The target is a TrkA C-terminal domain-containing protein from Alkalibacterium: MLQKKIHQIPKVFEGEVIEFEVSVEPDSDLDGMMARYLRLPYGSKLVKVRRHNNEFIPHQDTVFWSGDELFFTADSGFVSEVKKQLDKLN

The starting binder is a nanobody, numbered sequentially along its chain: QVKLEESGGGSVQAGGSLRLSCAASGHIFSTYIMGWFRQVPGKEREGVARIKSRTGKTWYADSVRDRFTISQDNAKNTVYLQMNSLKLEDTAIYYCTLLRRTDSPDPYEGVVWGQGTQVTVSS

Folding the sequences together gives this model.
């Protein structure tokens, strides 16, 4: 089965919210971080984690591991800033 | 099977320091996260500090940042929590934890807990 990714879904009407994913890189700052310590810029949220074949809503005590896919939403005006900050952690 | 043995708790006046130790023994994998949670009776457990064994990366609760320092001795599978500038609100039972990588979405599955050590801060 193809590993499913959540594509960025442009919100051209009511949403204003863009969804995207980040894969946790080995030994990055995200690898081993508890979700409560992930500081997200204004207008963004972590909404889902995919770990192998399981997708779940993260608990504040969820620990990220390399290979996890983290799914975020961000207001369209802040997507670039959110991605830039996540890149610094990854 | 992994066992955790905590030590170093006790009573101290506000502004003082304590050092907690936690030694892991048994079948320990090469990559794990050790740390402490604390609990005031009647409240939920709060994560305090964690360290990833392989990289030494650390994480701290905002309430203890800059006052507590977690460190490790990998040869002994032991972590230490240096607690400085202790406050009354740091009074709690401190539980050592060890977490290995797991596929489970349950954040607590596979967490090994110590028996807890009391830290009491008085004025």
């Amino acid at each position: 089965m193809l590993q499913k990714k959540i594509h960025q879904i442009p919100k051209v009407f009511e949403g204003e919210v863009i969804e995207f994913e980040v894969s946790v890189e080995p030994d990055s700052d995200l690898d081993g971080m508890m979700a409560r310590y992930l500081r997200l810029p204004y207008g963004s949220k972590l909404v889902k984690v995919r770990r192998h074949n399981n997708e779940f809503i993260p608990h504040q005590d969820t620990v990220f591991w390399s290979g996890d896919e983290l799914f975020f939403t961000a207001d369209s005006g802040f997507v670039s800033e959110v991605k830039k900050q996540l890149d610094k952690l990854n | 099977q992994v066992k955790l043995e905590e030590s170093g708790g006790g009573s101290v006046q506000a502004g003082g320091s304590l050092r907690l130790s936690c030694a892991a023994s048994g079948h320990i994998f090469s990559t794990y996260i050790m740390g402490w949670f604390r609990q005031v009776p009647g409240k939920e457990r709060e994560g305090v500090a964690r360290i990833k064994s392989r990289t030494g990366k650390t994480w701290y609760a905002d309430s203890v940042r800059d006052r507590f320092t977690i460190s490790q001795d990998n040869a002994k599978n032991t972590v230490y929590l240096q607690m400085n500038s202790l406050k009354l609100e740091d009074t709690a039972i401190y539980y050592c934890t060890l977490l290995r990588r797991t596929d489970s979405p349950d954040p607590y599955e596979g967490v090994v807990w110590g028996q807890g050590t009391q830290v009491t801060v008085s004025s």

The site is mostly loops. The target offers an acidic stretch (Asp27, Asp29, Asp31), a largely nonpolar patch (Gly32, Met33, Met34, Tyr37, Val63, Trp65), and a more polar flank (Arg51, His52, His59, Asp61). Nothing here was made or measured: structures and binding effects are all computed.

## Mutant 1

The binder's Lys52 (CDR2) goes to Leu, and Leu99 to Thr and Tyr108 to Leu (both CDR3). Lys52 salt-bridges target Asp31, Leu99 rests against target Val63 and Trp65, and Tyr108 touches target His59 and hydrogen-bonds to Asp61. Introduced together, the swaps compromise predicted affinity. Leu52 and Thr99 only graze the target, and Leu108 makes no lasting contact. Leucine offers the carboxylates neither charge nor hydrogen bond, which probably contributes.

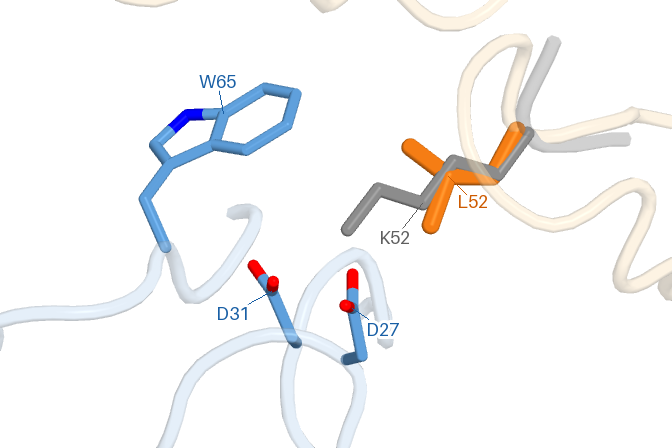
Lys52 to Leu near target Asp27, Asp31 and Trp65, with the old side chain gray, the new one orange and target residues blue. Dashes in these pictures mark polar contacts in a single prediction; the text goes by what most predictions agree on, which may be fewer bonds.

## Mutant 2

Thr55 to Val, in CDR2 against target Asp27, accompanies Tyr108 to Leu. With these swaps, the binder is predicted to bind far less tightly. The complex cannot be modelled reliably, but both swaps remove a hydroxyl beside a target aspartate, a plausible cost.

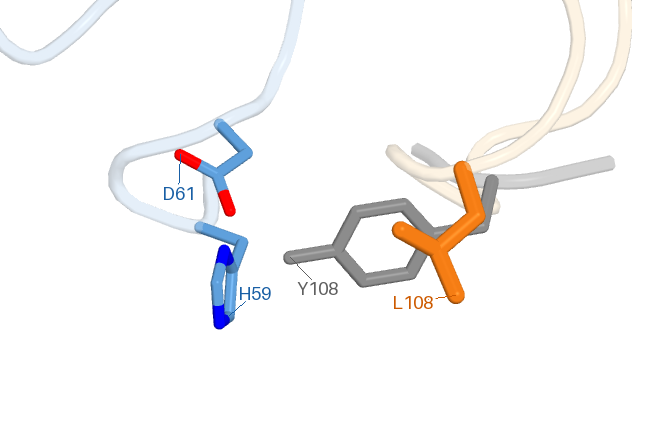
Tyr108 to Leu, with target His59 and Asp61.

## Mutant 3

Arg50 to Tyr changes a CDR2 residue lying against target Met34, while Leu99 to Asn changes the contact with target Val63 and Trp65. The pair strengthens predicted binding and becomes the running best. Tyr50 reaches both Met34 and Tyr37 of the target, Asn99 touches only lightly, and the binder's framework Phe37 now meets target Asp61. A ring may suit this nonpolar patch better than a charge, though neither swap is isolated.

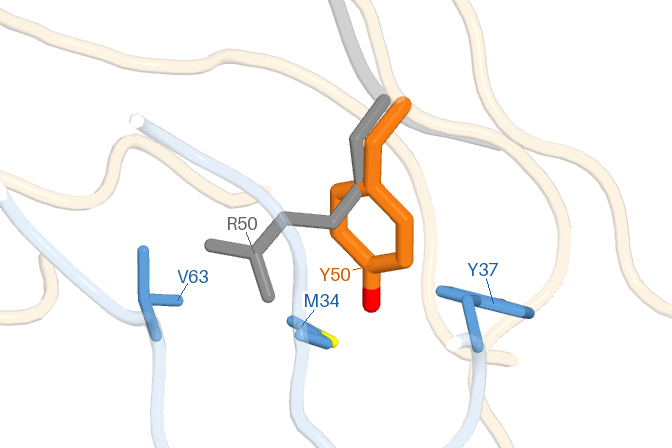
Arg50 to Tyr, with target Met34, Tyr37 and Val63.

## Mutant 4

Lys57 to Tyr replaces the CDR2 salt bridge to target Asp29, and Asn99 to Val changes that light contact. Put simply, the mutant is predicted to stick less tightly. Both new residues merely brush the target, and the binder's Lys52 loses its bridges to target Asp27 and Asp31. Poorer charge pairing is the likely cause.

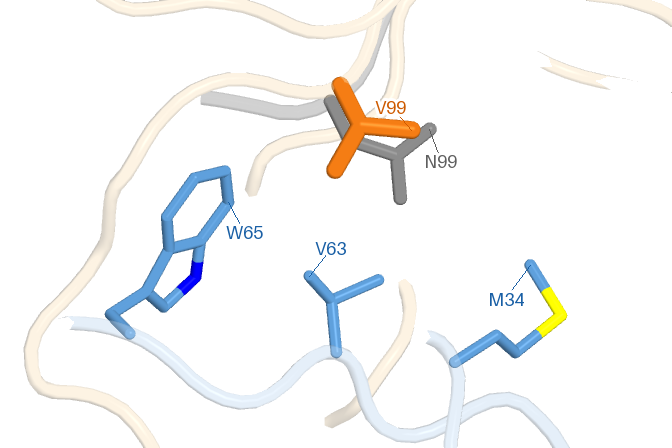
Asn99 to Val, with target Met34, Val63 and Trp65.

## Mutant 5

Trp59 to Arg replaces the CDR2 ring covering target Gly32, Met33 and Tyr37, and Tyr108 to Ala truncates the partner of target Asp61. The swaps greatly weaken predicted binding. Arg59 bridges to target Asp29 and still touches Met33, but Ala108 loses contact and the binder's Tyr50 leaves target Met34. The new bridge apparently cannot repay the lost aromatic surface.

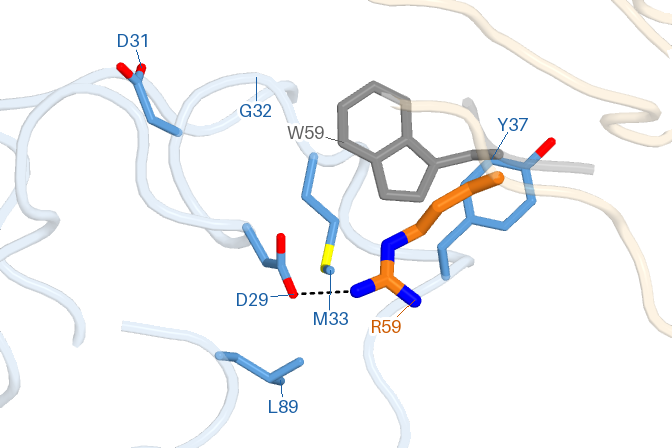
Trp59 to Arg, with target Asp29, Gly32, Met33 and Tyr37.

## Mutant 6

Lys52 to Ile and Tyr108 to Ile replace partners of the target's aspartates. Arg101 to His changes a CDR3 residue that lies against target Trp65 and hydrogen-bonds to Ser66. Together they give a severely compromised predicted affinity. No dependable arrangement emerges, perhaps because so many polar anchors change at once.

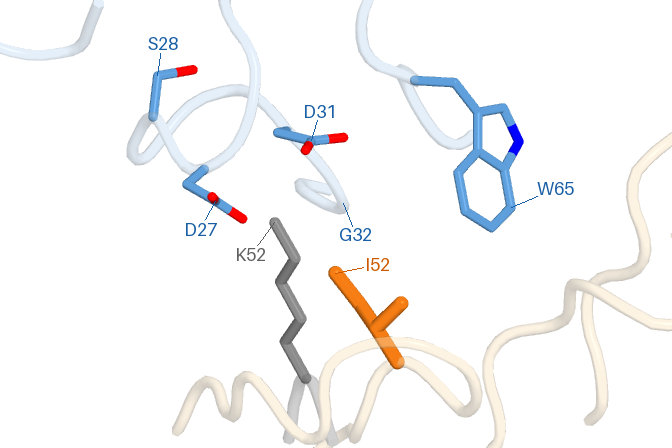
Lys52 to Ile, with target Asp27, Asp31 and Trp65.

## Mutant 7

Tyr50 to Arg removes the ring from target Met34 and Tyr37. In CDR3, Thr102 to Asp changes a residue skimming target Arg51 and Trp65, and Ser104 to His one whose backbone hydrogen-bonds to that arginine. With these, the modelled binder appears to bind far less tightly. Its placement is uncertain, but the starting design accommodated Arg50, so I suspect the CDR3 swaps.

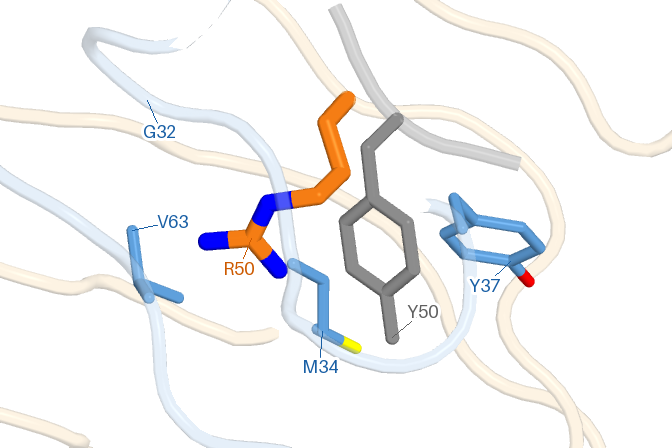
Tyr50 to Arg, with target Gly32, Met34, Tyr37 and Val63.

## Mutant 8

Ile33 to Val trims a CDR1 contact with target Gly32 and Trp65, and Arg101 to Gly removes the side chain facing target Trp65 and Ser66. This weakens predicted binding. Val33 keeps its partners, whereas Gly101 hardly reaches Trp65 and loses the Ser66 bonds, making it the likelier cause.

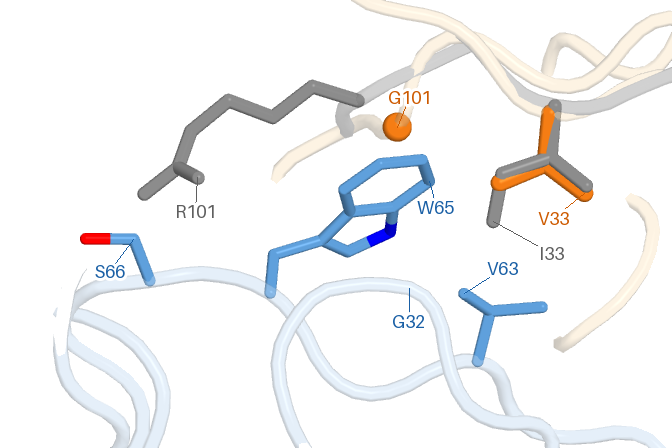
Ile33 to Val and Arg101 to Gly, with target Gly32, Val63, Trp65 and Ser66.

## Mutant 9

Arg101 to Tyr and Tyr108 to Arg exchange the side chains serving target Ser66 and Asp61. In short, the binder is expected to stick less tightly. Tyr101 meets target Arg51 and Trp65 and hydrogen-bonds to His52 instead of Ser66. Arg108 finds no stable partner, suggesting that opposite charge alone does not satisfy Asp61.

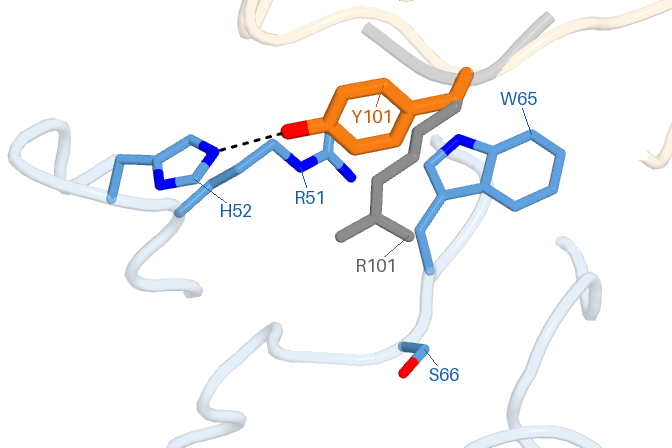
Arg101 to Tyr, with target Arg51, His52, Trp65 and Ser66.

## Mutant 10

Thr55 to Ile alters what is now a faint contact with target Asp27, and Ser104 to Arg enlarges the residue backbone-bonded to target Arg51. The swaps sharply weaken predicted binding. There is no trustworthy complex to inspect, though a bulky cation could disturb the loop's approach to Arg51.

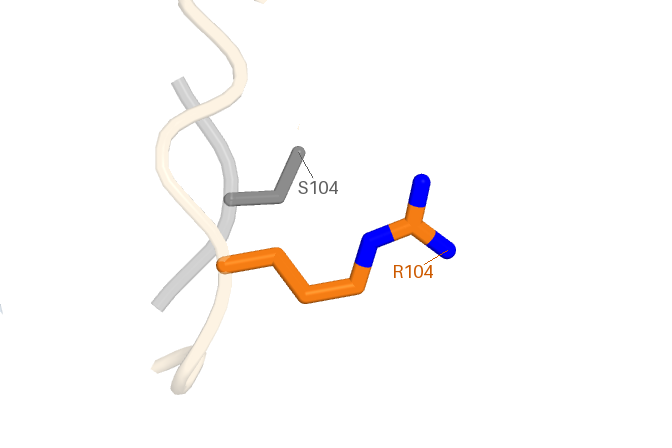
Ser104 to Arg, with no target residue near enough to be drawn.

## Mutant 11

Thr102 to Val and Ser104 to Arg, both by target Arg51, join Tyr108 to Pro at target Asp61. Introduced into CDR3, they give a badly compromised computed affinity. The binding geometry is unresolved, but proline cannot donate the tyrosine's hydrogen bond and may also reshape the loop.

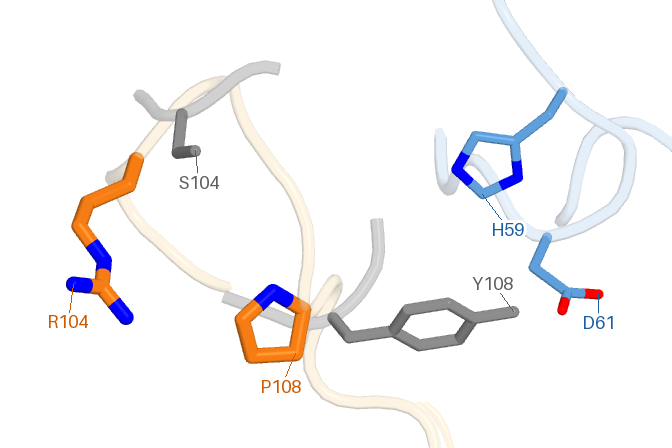
Tyr108 to Pro and Ser104 to Arg, with target His59 and Asp61.

## Mutant 12

Thr102 to Phe enlarges the residue skimming target Arg51 and Trp65. Asp103 to Gln changes its neighbor, which hydrogen-bonds to target His52 and, through its backbone, Asn54. With both, the binder appears to bind less tightly in the model. Phe102 gains a backbone bond to Arg51, but Gln103 only rests against His52, and its lost hydrogen bonds may outweigh that gain.

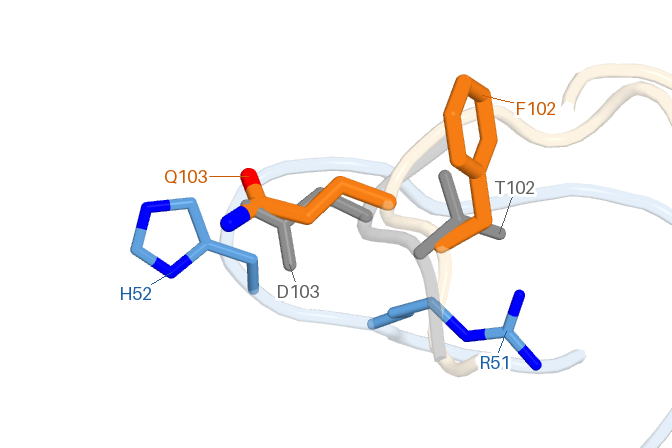
Asp103 to Gln and Thr102 to Phe, with target Arg51 and His52.

## Mutant 13

Ile33 to Glu, Lys52 to Met and Asp103 to Ser change contacts with target Gly32 and Trp65, the acidic stretch, and His52, respectively. They leave predicted binding about unchanged, and the running best stays. Glu33 keeps its partners, Met52 lies against target Asp29 and Gly32, and Ser103 makes only slight contact. The binder's Tyr50 gains a hydrogen bond to the target's Gly32 backbone and touches Met33, perhaps offsetting the lost salt bridges.

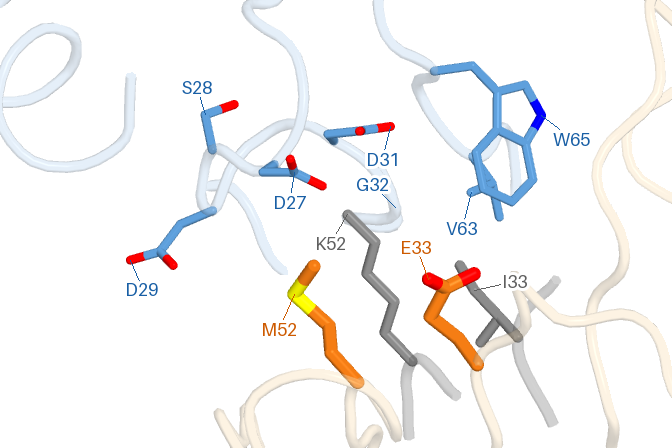
Lys52 to Met and Ile33 to Glu, with target Asp27, Asp29, Asp31, Gly32 and Trp65.

## Mutant 14

Arg54 to Tyr replaces a CDR2 salt bridge to target Asp27. Asn99 to His changes the light touch on target Met34, Val63 and Trp65, and Ser104 to Gly shrinks the partner of target Arg51. Simply put, this binder is predicted to stick more tightly, and it becomes the running best. Tyr54 has no persistent contact, His99 settles against Met34 and Val63, and Gly104 keeps the backbone bond. The binder's Gly47 backbone also gains a bond to target Tyr37. Closer packing may outweigh the lost bridge, though the swaps share the credit.

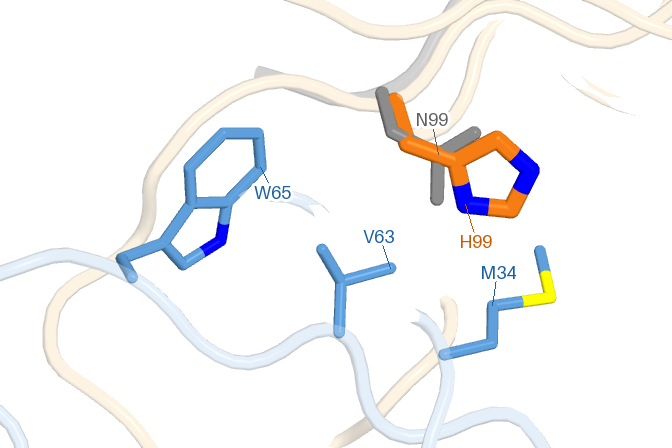
Asn99 to His, with target Met34, Val63 and Trp65.

## Mutant 15

Thr31 to Ile (CDR1) and Thr102 to Ser change residues that graze target Trp65, the latter also Arg51. The pair weakens predicted binding. Ile31 stays peripheral, while Ser102 gains hydrogen bonds to Arg51, so the contacts do not explain the decline.

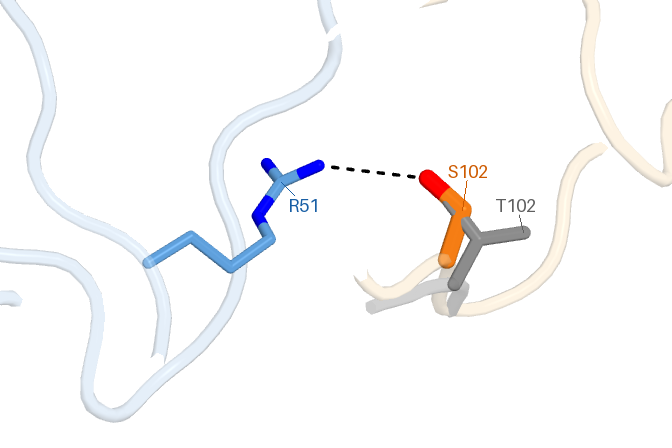
Thr102 to Ser, with target Arg51.

## Mutant 16

Tyr50 to Arg and His99 to Leu restore the starting residues around target Met34, and Pro105 to Asp replaces the CDR3 contact with target Phe56. Together they leave predicted affinity heavily compromised, with no reliable model of the complex. Since Arg50 and Leu99 coexisted at the start, I suspect Asp105, which trades a rigid nonpolar ring for a charge.

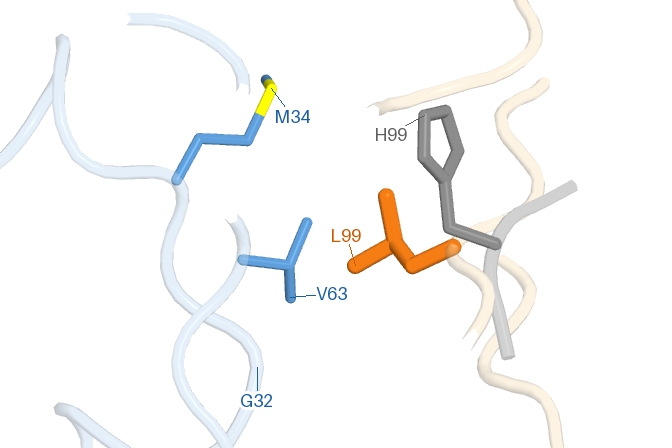
His99 to Leu, with target Gly32, Met34 and Val63.

## What the target wants

The best design overall is mutant 14, carrying Tyr50, Tyr54, His99 and Gly104, and it is predicted to bind far better than the start: QVKLEESGGGSVQAGGSLRLSCAASGHIFSTYIMGWFRQVPGKEREGVAYIKSYTGKTWYADSVRDRFTISQDNAKNTVYLQMNSLKLEDTAIYYCTLHRRTDGPDPYEGVVWGQGTQVTVSS

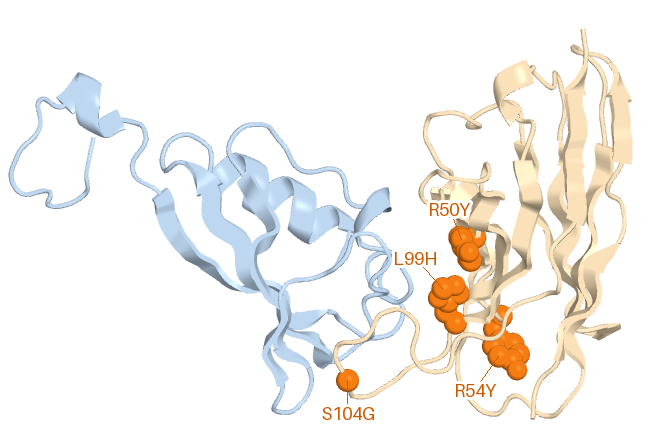
The final complex, with the target pale blue, the binder pale orange and side chains that differ from the start as orange spheres.

Swaps always came in groups, so preferences at single positions are inferences. The predictions favor rings over the target's nonpolar patch: binder Tyr50, Trp59 and His99. They favor lysines at binder positions 52 and 57 facing the acidic stretch, although Met52 was tolerated in one combination and Arg54 appears dispensable.

In CDR3, they favor Arg101 for target Trp65 and Ser66, Pro105 for target Phe56, and Tyr108 for target His59 and Asp61. Binder position 104 bonds through its backbone and seems best kept small.

They argue against bulk at binder position 104, aliphatic replacements for Thr55, and changes to Thr102, Arg101 or Tyr108. Every mutant containing one of these was predicted to bind more weakly, even when it gained a new hydrogen bond or salt bridge.